# Editing a nanobody against a bacterial lipocalin-like domain-containing protein

Target: MKNLLSMLLVFSFLCTIGCEDDEATTSDTVVGVWNMISITILSDGNTMNIDAGSDYSMVMTFNEDGTYSNQGVMDGESHSESGTWSTSGNTLTTIFDDEGETITDVWDYTLSGSSLSITITDTDEEGTFTITYNFTKG

Starting nanobody, numbered sequentially along the chain: QVQLVESGGGLVQAGGSLRLSCAASGSLSSMSITGWYRQAPGKQRELVAAILGDGSTDYADSVKGRFTLSRDNAKNTVYLQMNSLKPEDTAVYYCNVFSRGRYWGQGTQVTVSS

All structures and binding outcomes here were predicted, and none was measured.

## Thr57 to Ile

The binder's Thr57, in CDR2, grazed target Ile50. Changing it to Ile likely disfavored complex formation strongly. The mutant could not be placed reliably on the target. So light a contact does not explain this, although the loop may need a small or polar residue here.

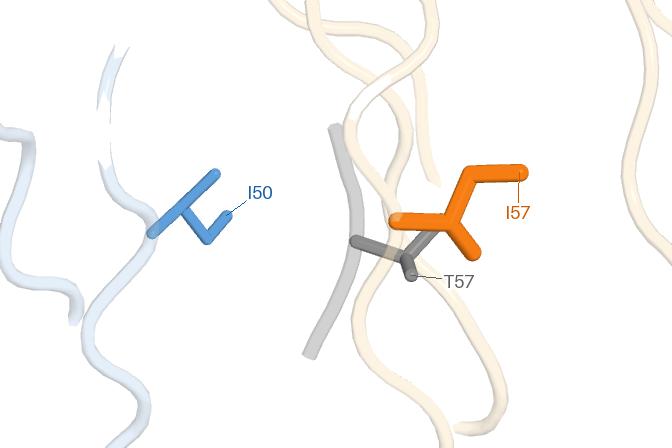
Thr57 to Ile beside target Ile50, with the old side chain gray, the new one orange and target residues blue. Dashes in these pictures mark polar contacts in a single prediction; a bond that most other predictions lack is treated as absent in the text.

## Leu52 to Phe

Leu52, in CDR2, rested against target Ile39 and Ile50. With Phe, predicted affinity fell far below that of the parent, the best design so far. No dependable binding pose emerged. The rigid ring may have been too bulky for a hydrophobic patch that accommodated leucine.

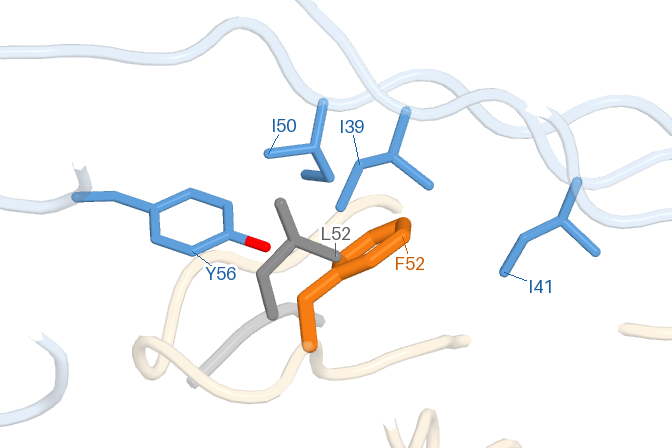
Leu52 to Phe among target Ile39, Ile41, Ile50 and Tyr56.

## Asp58 to Glu

Asp58, in CDR2, lay against target Met48 and Ile50 and hydrogen-bonded to the backbone of Asn49. After the edit, predicted affinity roughly held, and the parent was kept. Glu58 retained the packing but lost the hydrogen bond, suggesting that this bond was dispensable.

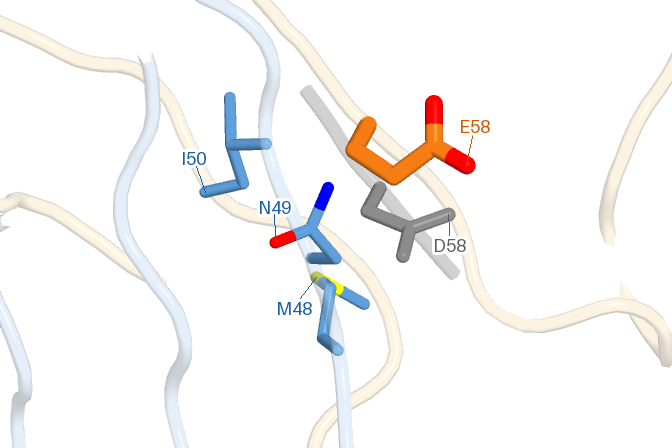
Asp58 to Glu near target Met48, Asn49 and Ile50.

## Ala50 to Leu, Arg100 to Tyr and Arg102 to Leu

Ala50 brushed target Ile41, Met48 and Ile50. In CDR3, Arg100 formed a salt bridge with target Asp105, and Arg102 with Asp122 and Asp124. Together, the edits likely disfavored binding heavily, and the mutant's placement was uncertain. Removing positive charge opposite acidic residues could be responsible, as could crowding at position 50.

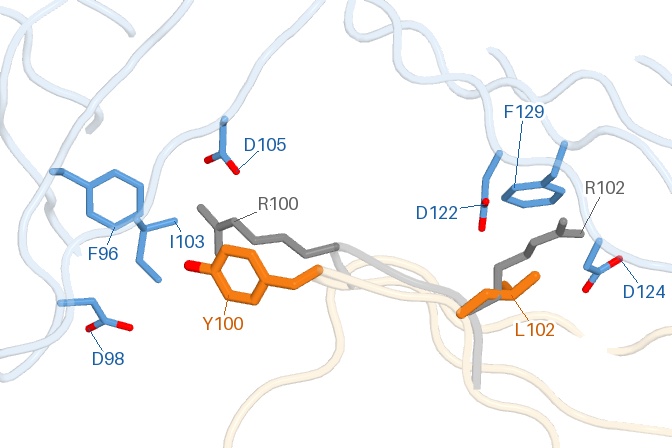
Arg100 to Tyr and Arg102 to Leu, overlaid on the parent's pose, near target Asp105, Asp122 and Asp124.

## Ser29 to Tyr and Ala50 to Ile

Ser29, in CDR1, skimmed target Met74, while Ala50 lightly met Ile41, Met48 and Ile50. Predicted affinity declined from the parent's. Tyr29 found no lasting partner. Ile50 of the binder pressed against all of alanine's neighbors, but binder Met31 lost target Tyr133, and Ile33 lost Ile41. Added bulk may have displaced these CDR1 contacts.

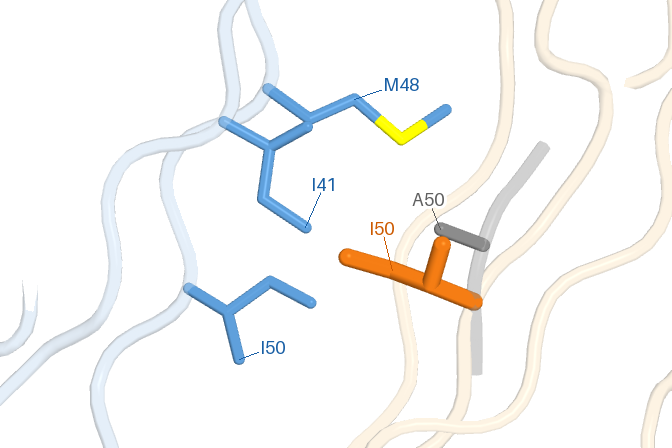
Ala50 to Ile facing target Ile41, Met48 and Ile50.

## Gly53 to Arg, Thr57 to Ser and Arg102 to Leu

Gly53 grazed target Met74 and Asp75, and Thr57 grazed Ile50. Arg102 paired with target Asp122 and Asp124 and lay against Phe129. As a result of these edits, predicted affinity increased, and this mutant became the parent.

Arg53 settled against target Met74, and Ser57 remained peripheral. Leu102 kept Asp122 and Phe129 as neighbors without the salt bridges. Framework Arg45 switched from pairing with target Glu126 to Asp44 and Asp124, perhaps compensating. No single edit could be credited, but position 102 evidently did not require a charge.

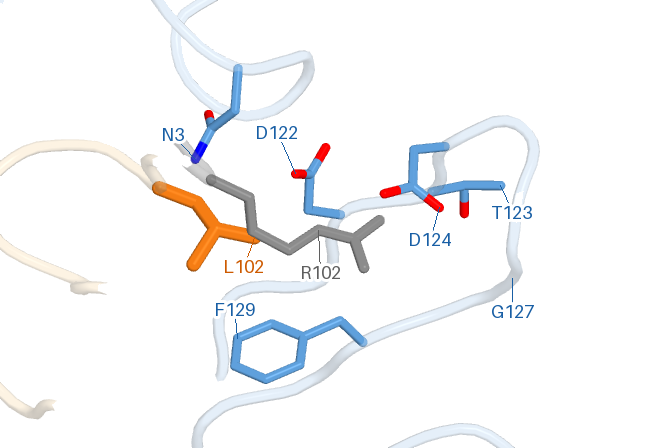
Arg102 to Leu near target Asp122, Asp124 and Phe129.

## Leu52 to Gln and Ser57 to Met

Leu52 contacted target Ile39 and Ile50, and Ser57 just reached Ile50. The pair likely weakened the complex greatly. The binder shifted, Gln52 kept only Ile39, and Met57 gained no packing. A polar amide probably suited the isoleucine patch poorly, though a larger residue at 57 may also have been costly.

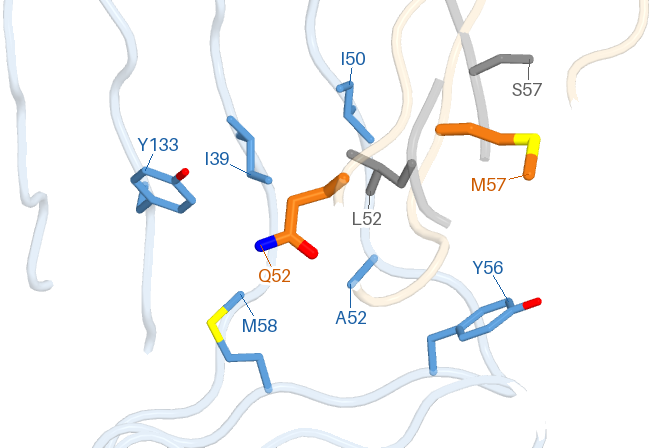
Leu52 to Gln and Ser57 to Met near target Ile39 and Ile50.

## Met31 to Leu and Ser56 to Thr

Met31 touched target Met58 and Asn70, while Ser56 hydrogen-bonded to the backbone of target Gly53. The mutant fell below the parent in predicted affinity. Leu31 kept Met58 and gained packing and a backbone hydrogen bond with Tyr133. Thr56 exchanged its hydrogen bond for contact with target Ile50. These contacts did not clearly account for the decline.

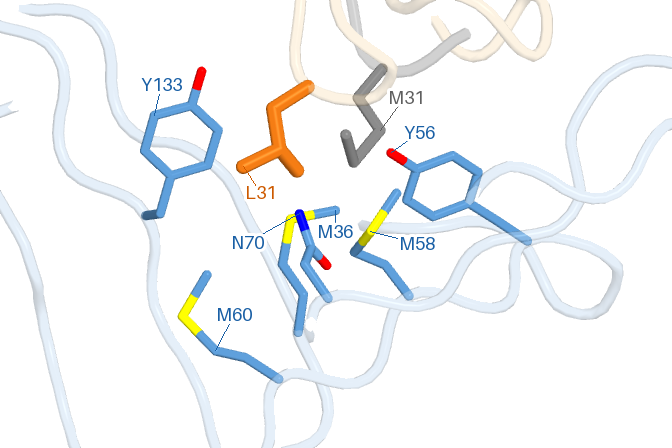
Met31 to Leu among target Met58, Asn70 and Tyr133.

## Met31 to Ile and Asp54 to Ile

Met31 lay against target Met58 and Asn70. Asp54 touched target Tyr56 and hydrogen-bonded to the Gly53 backbone. With both edits, computed affinity decreased. Ile31 reached target Met58, Trp107 and Tyr133, and Ile54 met Met58 and Met74. However, binder residues 54, 56 and 73 lost hydrogen bonds, which the new hydrophobic contacts may not have repaid.

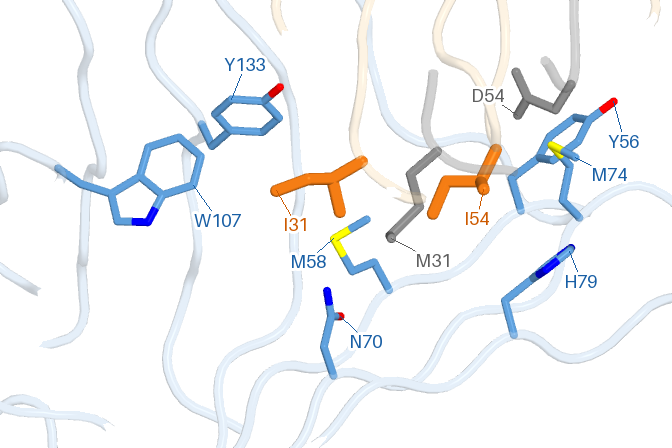
Met31 to Ile and Asp54 to Ile near target Met58, Met74, Trp107 and Tyr133.

## Asp54 to Asn, Asp58 to Ile and Tyr59 to Trp

Asp54 engaged target Gly53 and Tyr56, Asp58 leaned on Met48, and Tyr59 brushed Met48. These CDR2 edits likely disfavored complex formation severely. The model offered no trustworthy arrangement, so the loss could not be traced to one residue.

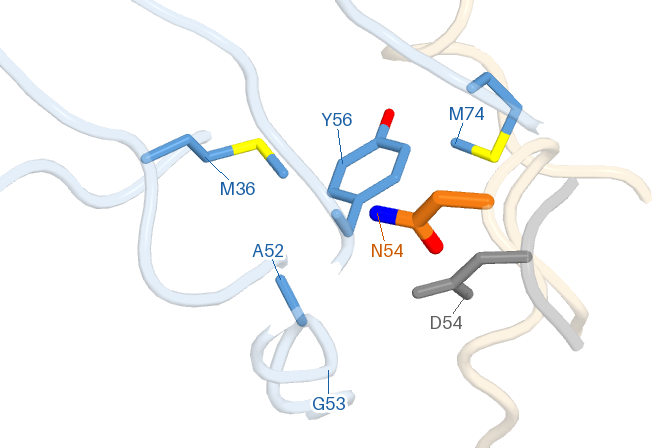
Asp54 to Asn, overlaid on the parent's pose, near target Gly53 and Tyr56.

## Ser29 to Thr and Asp54 to Ser

Ser29 had no persistent partner, while Asp54 touched target Tyr56 and bonded to the Gly53 backbone. Predicted affinity showed little departure from the parent, which was retained. Thr29 stayed unengaged. Ser54 kept Tyr56 and hydrogen-bonded to the backbone of target Ala52 instead, suggesting that a small polar residue could stand in for the acid.

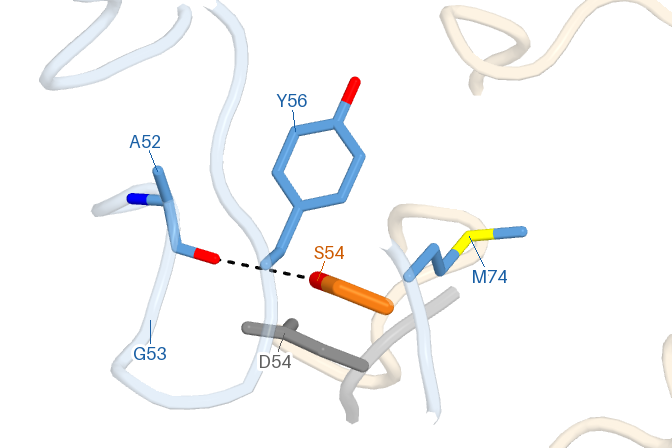
Asp54 to Ser near target Ala52, Gly53 and Tyr56.

## Asn96 to Phe and Gly101 to Ser

In CDR3, Asn96 grazed target Phe129, and Gly101 made no regular contact. Following the edits, expected affinity was about the same, and the parent stayed. Phe96 of the binder nestled against Phe129, while Ser101 remained free. Lost contacts at binder Met31 and Ser56 may have offset the added aromatic packing.

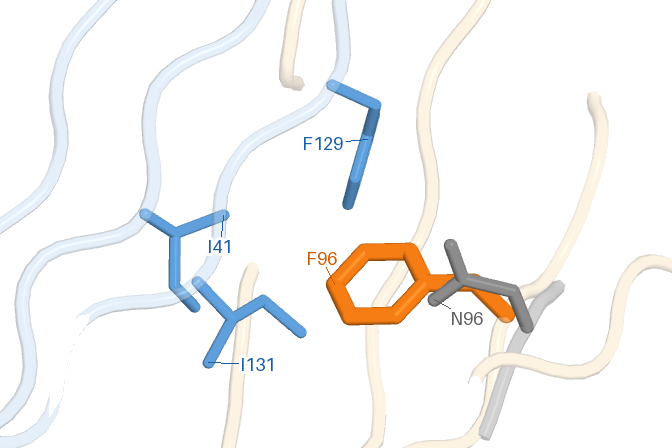
Asn96 to Phe near target Ile41, Phe129 and Ile131.

## Met31 to Asn and Leu102 to His

Met31 contacted target Met58 and Asn70, and Leu102 contacted Asp122 and Phe129. These edits likely favored complex formation, and both were carried forward. Asn31 touched target Met74 and made a backbone hydrogen bond with Tyr56, while His102 kept leucine's partners. A polar ring may suit a site that is both acidic and aromatic, but neither edit was tested alone.

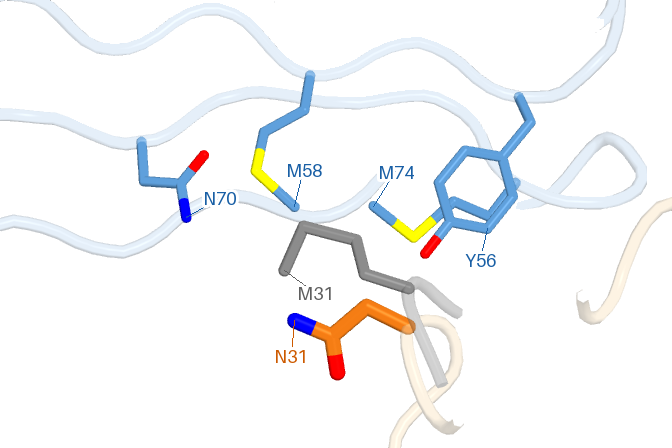
Met31 to Asn among target Tyr56, Met58, Asn70 and Met74.

## Ile51 to Ser

Ile51, in CDR2, only skimmed target Ile50. With Ser, predicted affinity improved over the parent, and the edit was kept. Ser51 was just as peripheral, but binder Arg53 reached target Glu77, and Ser56 regained its hydrogen bond to the Gly53 backbone, although Asn31 lost its bond to Tyr56. The smaller residue probably acted indirectly, letting the loop settle differently.

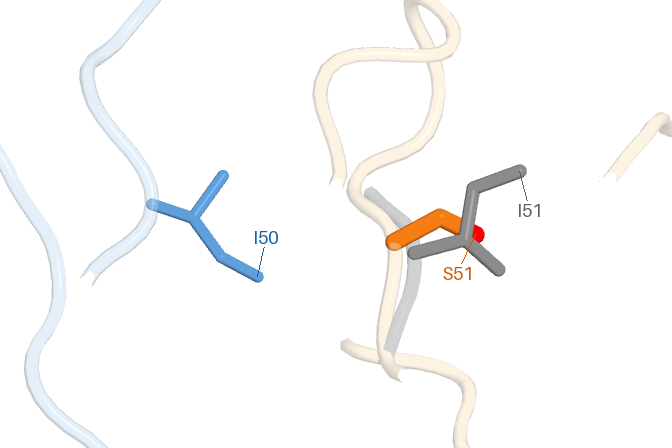
Ile51 to Ser beside target Ile50.

## Ser30 to Leu, Arg100 to Lys and His102 to Ile

Ser30 touched target Met74, and His102 touched Asp122 and Phe129. Arg100 formed salt bridges with target Glu81 and Asp105 and lay along Phe96 and Ile103. As a result of the edits, predicted affinity dropped sharply. Leu30 moved to target His79, and Ile102 kept histidine's partners. Lys100 merely grazed target Asp98, suggesting that charge alone could not replace arginine's reach and broad guanidinium group.

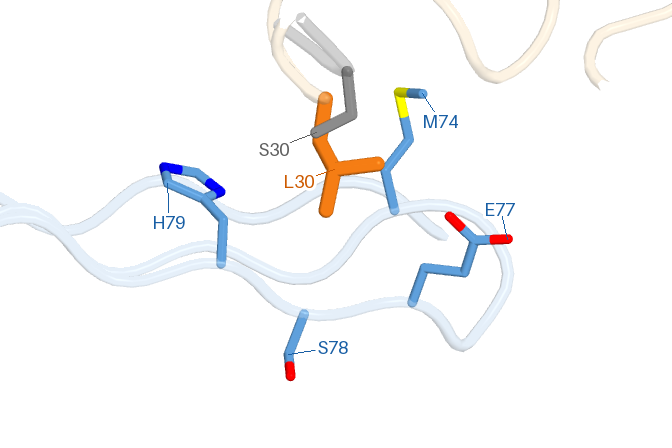
Ser30 to Leu near target Met74, Glu77 and His79.

## Ser30 to Leu, Leu52 to Glu and Arg100 to Met

Ser30 met target Met74, Leu52 rested on Ile39, Ile50 and Tyr56, and Arg100 paired with Glu81 and Asp105. The combination likely disfavored binding strongly, and no credible pose was found. Putting a carboxylate on a hydrophobic patch and removing arginine's salt bridges were both plausible causes.

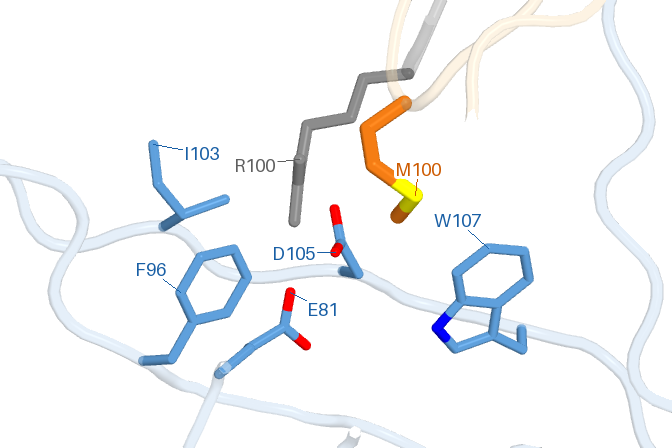
Arg100 to Met, overlaid on the parent's pose, near target Glu81, Phe96, Ile103 and Asp105.

## Tyr59 to Phe and Arg100 to Gln

Tyr59 brushed target Met48, while Arg100 engaged Glu81, Asp105, Phe96 and Ile103. Predicted affinity declined steeply from the parent's. Phe59 kept its light contact, but Gln100 held no partner consistently. The shorter, neutral side chain at 100 was the likelier cause, though it was not isolated.

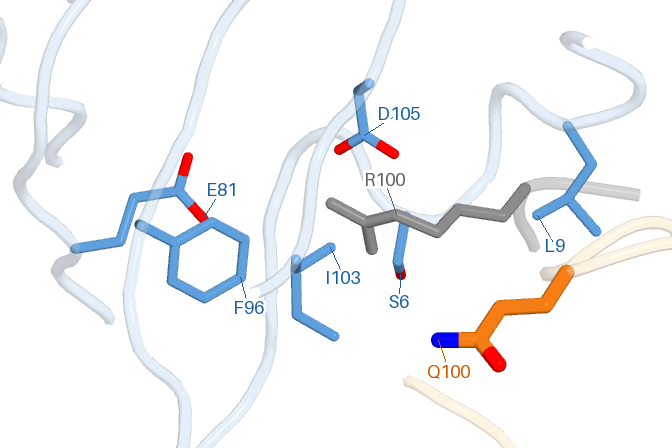
Arg100 to Gln near target Glu81, Phe96, Ile103 and Asp105.

## The final design

The best design carried Met31 to Asn, Ile51 to Ser, Gly53 to Arg, Thr57 to Ser and Arg102 to His. It was predicted to bind far better than the starting nanobody, with a confidently modelled interface.

Final sequence: QVQLVESGGGLVQAGGSLRLSCAASGSLSSNSITGWYRQAPGKQRELVAASLRDGSSDYADSVKGRFTLSRDNAKNTVYLQMNSLKPEDTAVYYCNVFSRGHYWGQGTQVTVSS

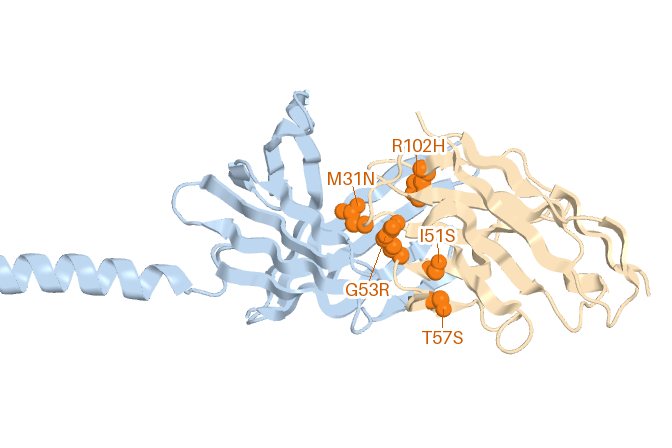
The final complex, with the target pale blue, the binder pale orange and side chains that differ from the start shown as orange spheres.

## What the predictions favor against this target

The predictions favored aliphatic side chains against the target's hydrophobic strands, above all Leu52 on Ile39, Ile50 and Tyr56. Binder Ile33, Leu47 and Phe98, never varied, extended this packing over target Ile39, Ile41, Met48, Ile120 and Ile131.

Around that patch, the models favored arginines facing acids: binder Arg100 with target Glu81 and Asp105, Arg53 with Glu77, and Arg45 with Asp44 and Asp124. Position 102 could forgo charge while covering target Asp122 and Phe129. Small polar residues suited binder positions 31, 51, 54, 56 and 57.

The clearest edits to avoid were Leu52 to Phe and Thr57 to Ile, each very costly alone in the models. Mutants with polar residues at 52, added bulk at 50, Leu at 30 or any tested replacement of Arg100 were also predicted to bind worse, though always alongside other edits.